Fitting a nanobody to a ChrR-like cupin

A glutamate sits in a loop of the ChrR-like cupin domain-containing protein from Actinomycetes, offering a negative charge on a surface also dotted with arginines. That surface was the target for a nanobody whose mutations were chosen by a script, each variant being built on the best design so far, called the reference. Every structure and binding outcome here was predicted by computation, and none was measured.

Target sequence, possibly a single domain of the protein: MKNEREFFSPDTMQWRTGPQPGTAERILSRDEADPEALTRLVRWEPGLDTSLSGVIRHEWVEEVYLLEGDLHDLTLDQTFRAGDFAARPPGMEHGPYRTTGGCVMLEIRYRP

Starting nanobody: EVQLVESGGGLVQAGGSLRLSCVASGITLGSRPLAWYRQPPGNERDWVATINGGIIEYADSVKGRFTVSRDNAKNTLYLQMNSLEPEDTATYYCWDYNREIWGQGTLVTVSS

Co-folded model of the target and the binder:
């Protein structure tokens, strides 16, 4: 279960290098017993392109809310922007993606 | 616990060969998208190769010299490195796109 934490401002947090090359993250909430169960802000640098992976599948539930910038889904051939949302059950194929100007997303990960 | 553990690094003379292994535990490699990256001393991590299902792509600097394979019976990803050059000196990492995790790395040093 994710840790208890009342309102705070993520703007006071440093961006840390994300696991995926070309990304940075601010982890807002996490389950200490399951490090893959987290909520984070993630920032993709301009020009990031994930074509090399092809489609991927996570083993967690993932919900994503785009906060800033652009994200082009290469499978759907469609660009998404701030306000757009994705809900991914475990095993859902998604991506690859490309961003021209970079983007920032709120990502929420948990197990069913 | 999910882990990727690289091994097989060492000191080798230019023109030599090494085979690196990345053993997975807590997940089954199957046909999942995986990659090899390398980090030369004092530099950023560079992409080396990606395997996704039956498709393998290589960075231009290693094409014809390096070969990726996987052995699902041993749950292991391999990188066969031939005709090694001093510029191949780096810590080599495997990366799982689905789990977004790195191994701890294995050092390859190529002497002239």
């Amino acid at each position: 279960m994710k840790n208890e934490r009342e309102f705070f401002s993520p703007d006071t947090m440093q961006w840390r290098t994300g696991p995926q090359p070309g990304t940075a993250e601010r982890i807002l909430s996490r389950d200490e017993a399951d490090p893959e169960a987290l909520t984070r802000l993630v920032r993709w640098e301009p020009g990031l392109d994930t074509s090399l992976s092809g489609v991927i599948r996570h083993e967690w539930v993932e919900e994503v809310y785009l906060l800033e910038g652009d994200l082009h889904d290469l499978t759907l051939d469609q660009t998404f922007r701030a306000g757009d949302f994705a809900a991914r059950p475990p095993g859902m194929e998604h991506g690859p993606y490309r961003t021209t100007g970079g983007c920032v997303m709120l990502e929420i990960r948990y197990r069913p | 616990e999910v882990q990727l553990v690289e091994s097989g690094g060492g000191l080798v003379q230019a023109g030599g060969s090494l085979r690196l292994s990345c053993v997975a535990s807590g997940i089954t490699l199957g046909s999942r998208p995986l990659a090899w990256y390398r980090q030369p001393p004092g530099n950023e991590r560079d992409w080396v190769a990606t395997i996704n299902g039956g498709i393998i792509e290589y960075a231009d600097s290693v094409k014809g010299r390096f070969t990726v394979s996987r052995d699902n019976a041993k749950n292991t990803l391999y990188l066969q490195m031939n005709s090694l050059e001093p510029e191949d000196t780096a810590t080599y990492y495997c990366w799982d796109y689905n789990r977004e995790i790195w191994g701890q790395g294995t050092l390859v040093t190529v002497s002239s």

Numbering runs sequentially along each chain, not by an antibody scheme. The glutamate is target E59, and in the starting model it paired with nanobody R32 in CDR1 and R99 in CDR3. The target stretch from L52 to H58 met CDR2 and CDR3, while target P19, Q20 and P21 lay against nanobody Y37, W95 and W102.

The first variant was I27L+N52F. In CDR1, I27 only grazed target E59, while N52 in CDR2 hydrogen-bonded to the backbone of target S53. Predicted affinity decreased sharply. No reliable binding pose emerged. Phenylalanine cannot supply the asparagine's hydrogen bond, which may have contributed.

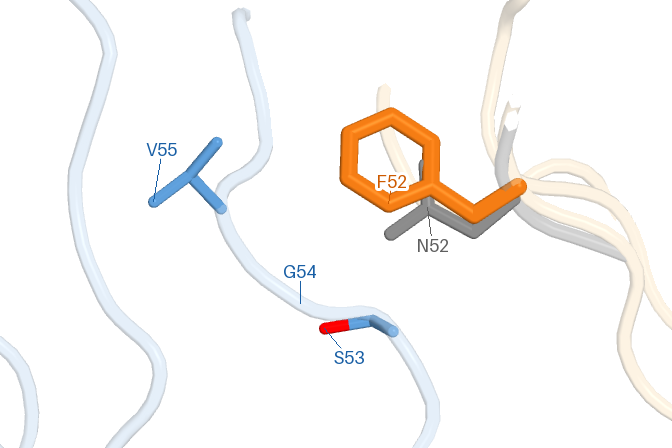
N52F laid onto the earlier design's pose, with the old side chain gray, the new one orange and target S53, G54 and V55 blue. Throughout, dashed lines are the polar contacts of just the one model drawn; the description keeps to bonds found in a majority of the models.

Y97L+R99N changed CDR3, where Y97 rested on target S53 and R99 formed salt bridges with target E36 and E59. The calculation strongly disfavored it and could not place the nanobody with confidence. Losing an aromatic ring, a well-matched positive charge or both could be responsible.

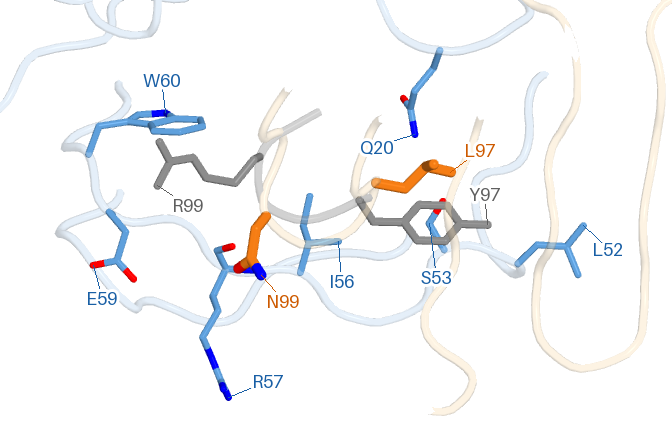
Y97L and R99N, with target residues including S53, I56 and E59.

In CDR2, T50L+N52G replaced a threonine that brushed target L52 and the asparagine bonded to target S53. This variant was predicted to bind far worse. Its position on the target was uncertain. Glycine offers no side-chain hydrogen bond, and leucine may have been too bulky at position 50.

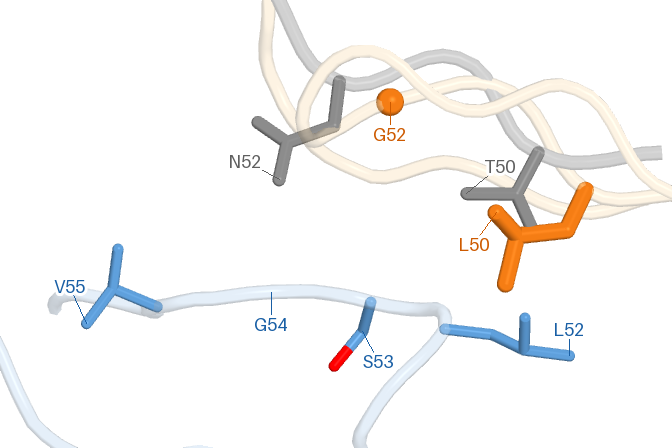
T50L and N52G beside target L52, S53, G54 and V55.

E57K+Y97F reversed the charge of a CDR2 residue at the fringe of target L52 and removed the hydroxyl from the ring lying on target S53. Predicted affinity increased, and this became the reference. F97 now reached target I56 as well as S53, nanobody K57 skimmed target S51, and nanobody P33 left target S53. A purely hydrophobic ring may suit the isoleucine better, though the charge reversal could share the credit.

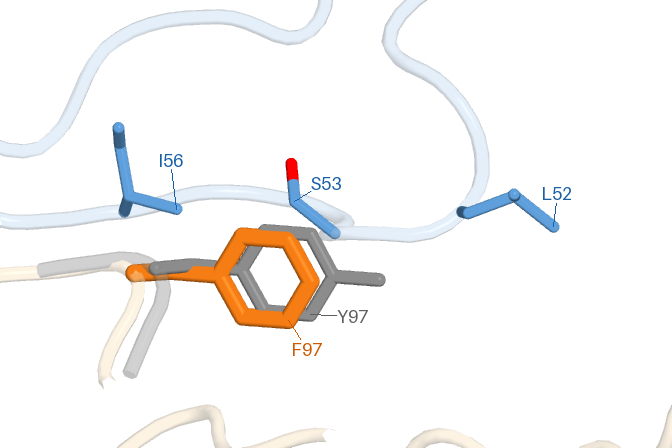
Y97F with target L52, S53 and I56.

L29I+I55T altered residues in CDR1 and CDR2 that had no lasting contact with the target. The calculation favored the pair, and both were carried forward. Neither new side chain engaged the target, but nanobody T50 gained a hydrogen bond to the backbone of target L52. The benefit may have been indirect, through the way the loops settled.

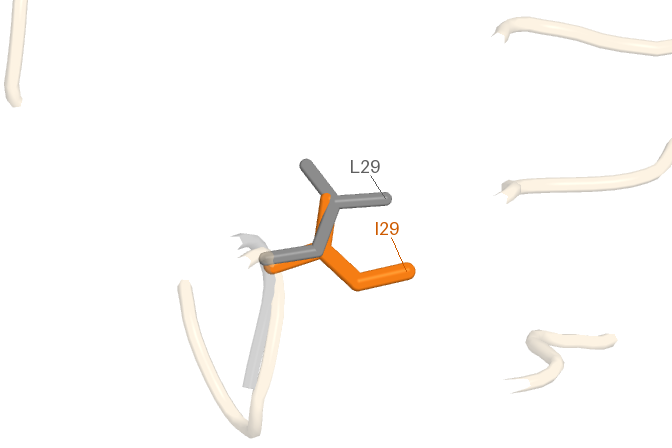
L29I, with no target residue near enough to draw.

R32N+P33Y replaced neighbors in CDR1: the arginine paired with target E59 and a proline that by now lay against target I56. The change was expected to reduce affinity greatly. No convincing complex formed in the model, perhaps because asparagine lacks the charge and tyrosine needs much more room than proline.

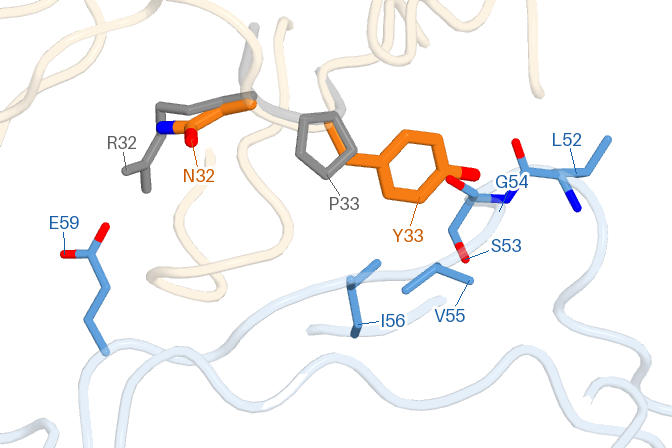
R32N and P33Y laid onto the earlier design's pose, with target L52 through I56 and E59.

S31D+I56L changed nanobody S31 in CDR1 and nanobody I56 in CDR2, neither of which consistently touched the target. The variant was predicted to bind better and became the reference. D31 made a salt bridge with target R57, and nanobody F97 added contact with target L52, while the new leucine stayed unengaged. The added charge pair is the likeliest explanation, although it was not tested alone.

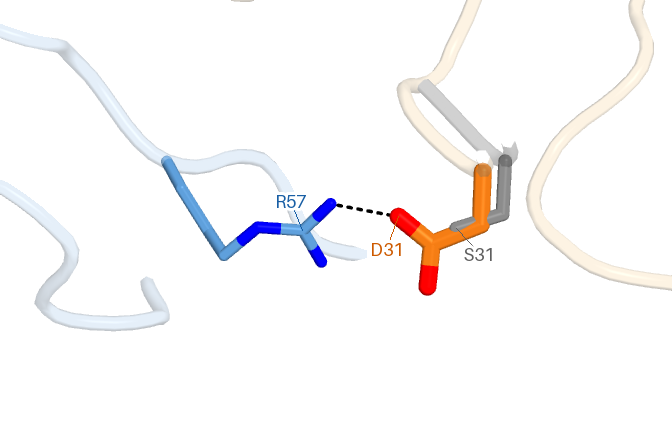
S31D beside target R57.

Next came K57H+F97Q. In the reference, nanobody K57 hydrogen-bonded to the backbone of target S51, and F97 nestled against target L52, S53 and I56. Predicted affinity fell steeply. H57 leaned on target L52, and Q97 hydrogen-bonded to target Q20 and S53, but nanobody D31 lost its salt bridge, T50 its hydrogen bond and P33 its contact with target I56. New polar bonds apparently did not make up for the ring and the disturbed contacts around it.

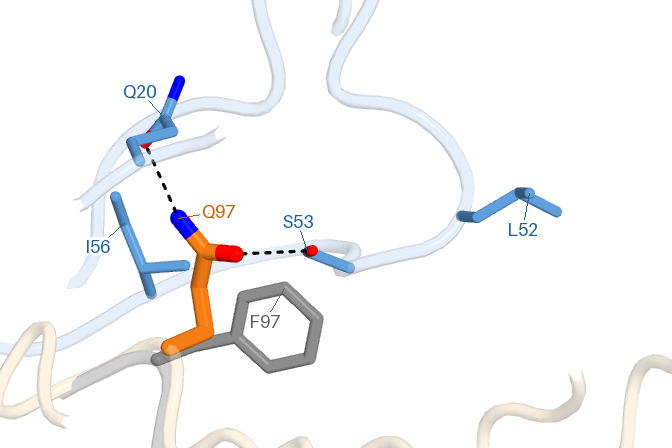
F97Q among target Q20, L52, S53 and I56.

N52L+F97I put aliphatic side chains in place of that same ring and of N52, which now bonded to the backbone of target S53 and V55. It was heavily disfavored by the calculation. There was no dependable pose to inspect, but hydrophobic character alone seems insufficient for this pair of positions.

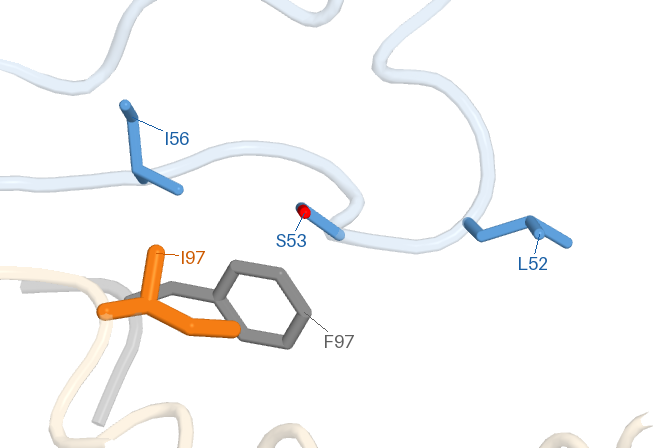
F97I with target L52, S53 and I56.

P33G+F97Q exchanged the proline on target I56 and the phenylalanine spanning target L52, S53 and I56. The model predicted much worse binding. G33 made no steady contact, and Q97 held only target S53, through packing and a hydrogen bond to its backbone. Uncovering the target's leucine and isoleucine was probably costly.

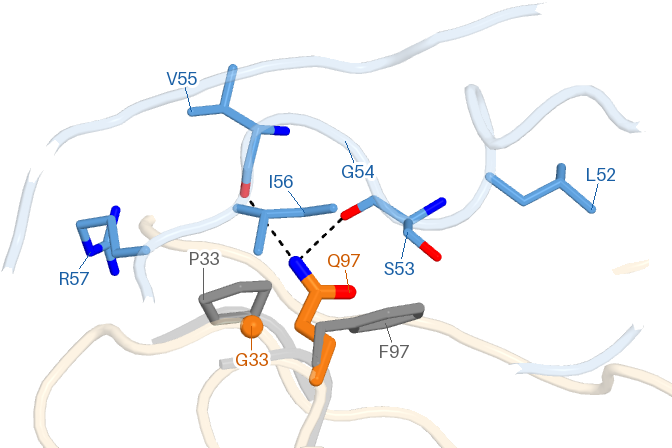
P33G and F97Q along target L52 through R57.

K57R+R99Q modified the CDR2 lysine bonded to target S51 and the CDR3 arginine bridging target E36 and E59. A large decrease in predicted affinity followed. Nanobody R57 preserved the backbone bond, whereas Q99 managed only a hydrogen bond to target E59, and nanobody F97 slipped off target L52. This points to the lost charge at position 99 as the likelier cause.

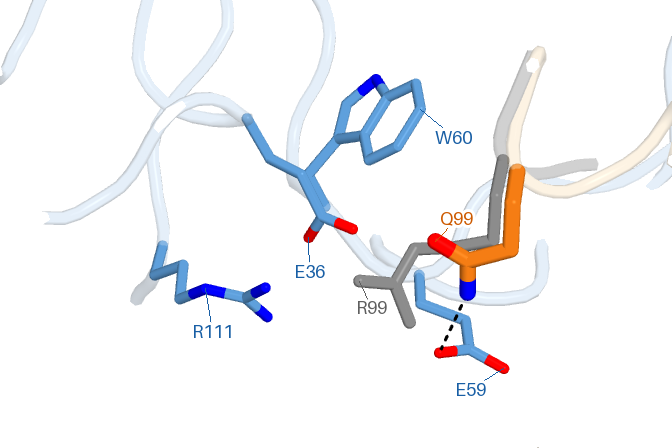
R99Q with target E36, E59, W60 and R111.

I27R+R32K rearranged CDR1 around target E59, which I27 had barely reached and R32 had held in a salt bridge. The calculation came out strongly against it. R27 took over the salt bridge, leaving K32 in marginal contact. Nanobody P33 lost target I56, and nanobody T50 and N52 lost their bonds to target L52 and V55, respectively. Supplying the charge from another position may have shifted the binder's seating.

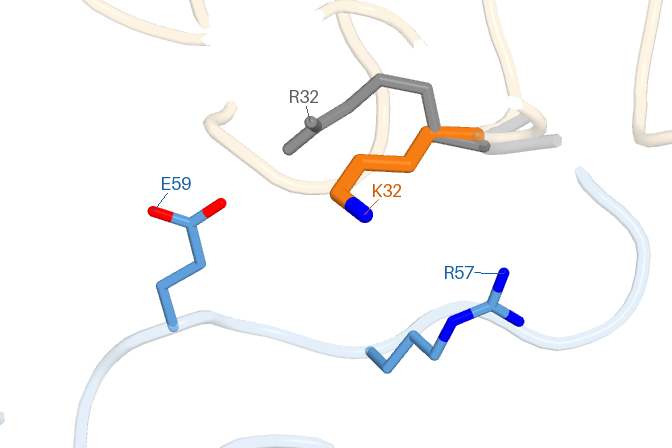
R32K near target R57 and E59.

T50Y+R99Y placed tyrosines where T50 had touched and hydrogen-bonded to target L52 and where R99 had met target E36 and E59. Binding was predicted to be far worse, with no trustworthy pose. Tyrosine is plausibly too large for the first position, and it lacks the positive charge of the second.

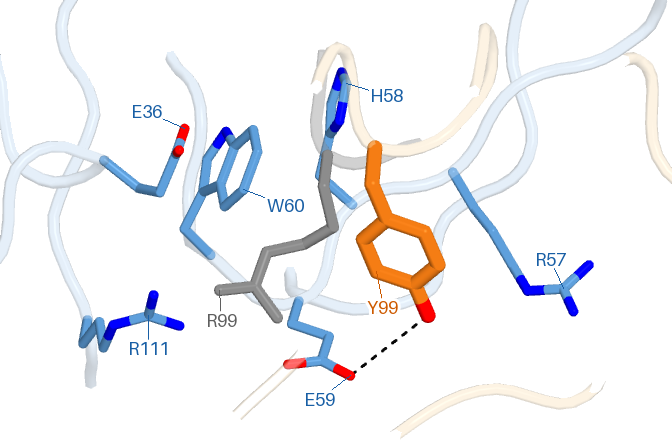
R99Y with target residues including E36, E59 and R111.

R32Y+N52M swapped the CDR1 partner of target E59 and the CDR2 partner of the target S53 and V55 backbone. Computed affinity dropped substantially. Y32 lay against target R57, and M52 scarcely reached target S53 and G54. Target I56 lost nanobody P33 and F97 while gaining N98, and nanobody T50 lost its hydrogen bond. The new packing seems a poor substitute for the specific polar contacts it replaced.

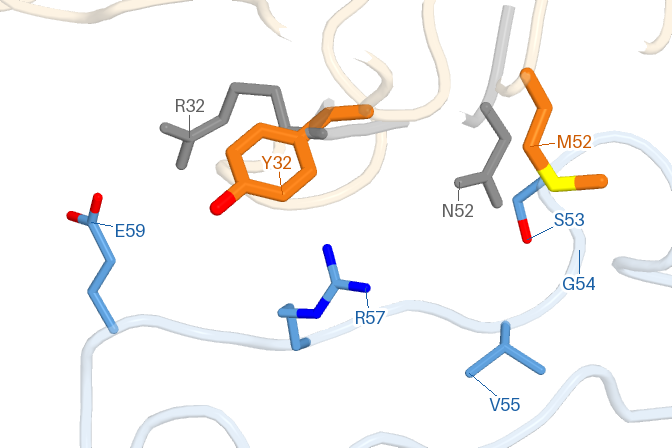
R32Y and N52M with target S53, G54, V55, R57 and E59.

R32E+E100N reversed the charge facing target E59 and neutralized E100 in CDR3, which had salt-bridged to target R40 and R109 and rested on target H58. The pair was expected to reduce affinity severely. The prediction settled on no clear arrangement. Repulsion between nanobody E32 and target E59 may have compounded the loss of salt bridges.

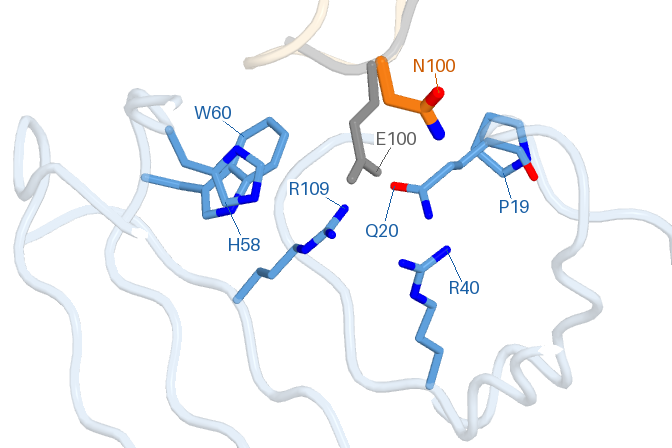
E100N laid onto the earlier design's pose, with target residues including R40, H58 and R109.

N52D+E100I made the asparagine at target S53 and V55 acidic, and the glutamate at target R40 and R109 hydrophobic. This was strongly disfavored by the calculation, and the binding mode remained unresolved. A charged aspartate cannot donate hydrogen bonds as asparagine does, and isoleucine cannot form salt bridges, so either could have hurt.

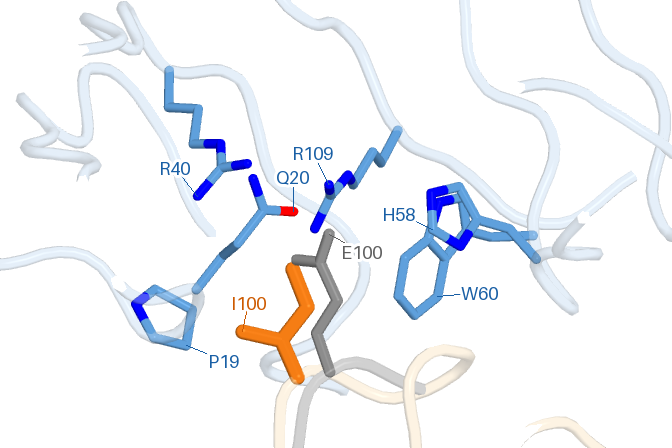
E100I laid onto the earlier design's pose, with target residues including R40, H58 and R109.

R32H+N52F introduced rings in place of the arginine paired with target E59 and the asparagine bonded to target S53 and V55. Predicted affinity decreased. H32 hardly reached target E59, while F52 lay on target S53 and G54. Nanobody P33 moved from target I56 to S53, and target L52 lost its bond to nanobody T50 and its contact with F97. A ring can apparently fit at position 52, but its packing did not seem to offset these losses.

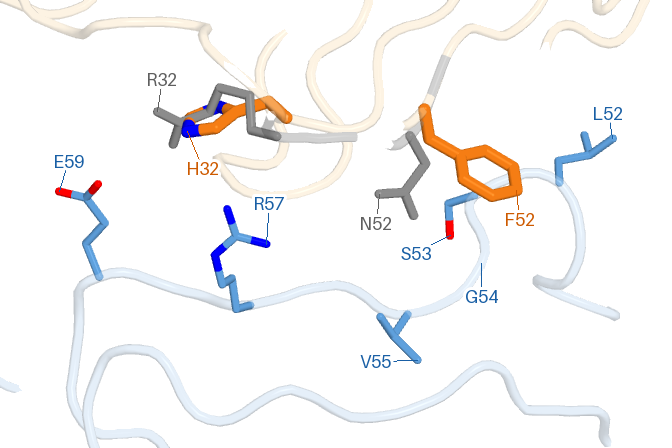
R32H and N52F with target L52 through V55, R57 and E59.

N52S+E100L shortened the side chain bonded to target S53 and V55 and removed the charge facing target R40 and R109. The variant was predicted to bind worse. S52 kept the bond to target S53, and L100 still touched target H58, without salt bridges. Nanobody P33 and F97 lost target I56, and T50 lost its hydrogen bond. Partly preserving the old contacts may explain why the penalty was milder than for N52D+E100I.

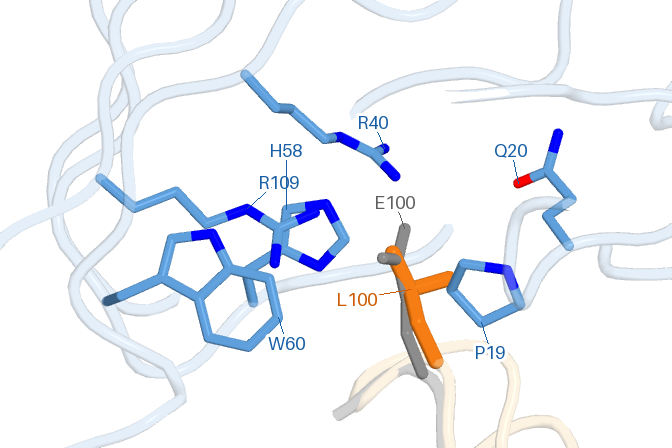
E100L with target residues including R40, H58 and R109.

The best design overall was therefore L29I+S31D+I55T+I56L+E57K+Y97F. It was predicted to bind far better than the starting nanobody, with moderate confidence in the modelled interface.

Final nanobody: EVQLVESGGGLVQAGGSLRLSCVASGITIGDRPLAWYRQPPGNERDWVATINGGTLKYADSVKGRFTVSRDNAKNTLYLQMNSLEPEDTATYYCWDFNREIWGQGTLVTVSS

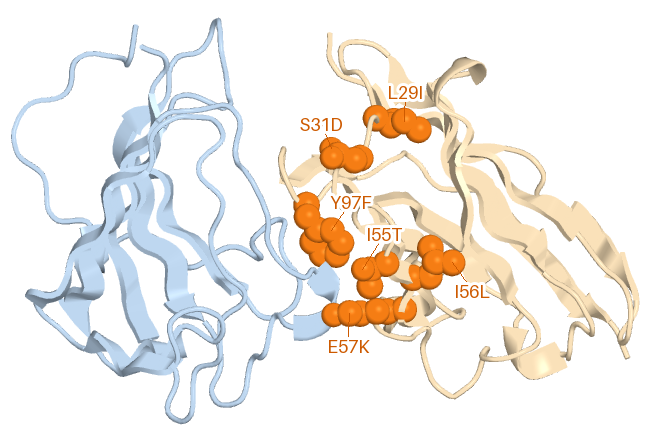
The whole final complex, with the target pale blue, the nanobody pale orange and side chains that differ from the start as orange spheres.

For this target, the predictions favor a binder that matches its mixed charges: arginine at 32 for target E59, arginine at 99 for target E36 and E59, glutamate at 100 for target R40 and R109, and aspartate at 31 for target R57. Along the target backbone from S51 to V55, they favor hydrogen bonds from the binder's compact T50 and N52 and from its K57. Target L52 and I56 appear to want hydrophobic cover, supplied by binder F97, P33 and W47. Binder Y37, W95 and W102 covered target P19 to P21, and binder N98 bonded to target R57 and H58, but these residues, like W47, were never varied.

The calculations argue against removing the binder's charges at 32, 99 or 100, replacing its asparagine at 52 or proline at 33, enlarging position 50, or giving up the aromatic ring at 97. Because mutations always came in pairs, each of these preferences is an inference. The predicted gains came from keeping that network intact while making the ring less polar and adjusting residues around the edge of the interface.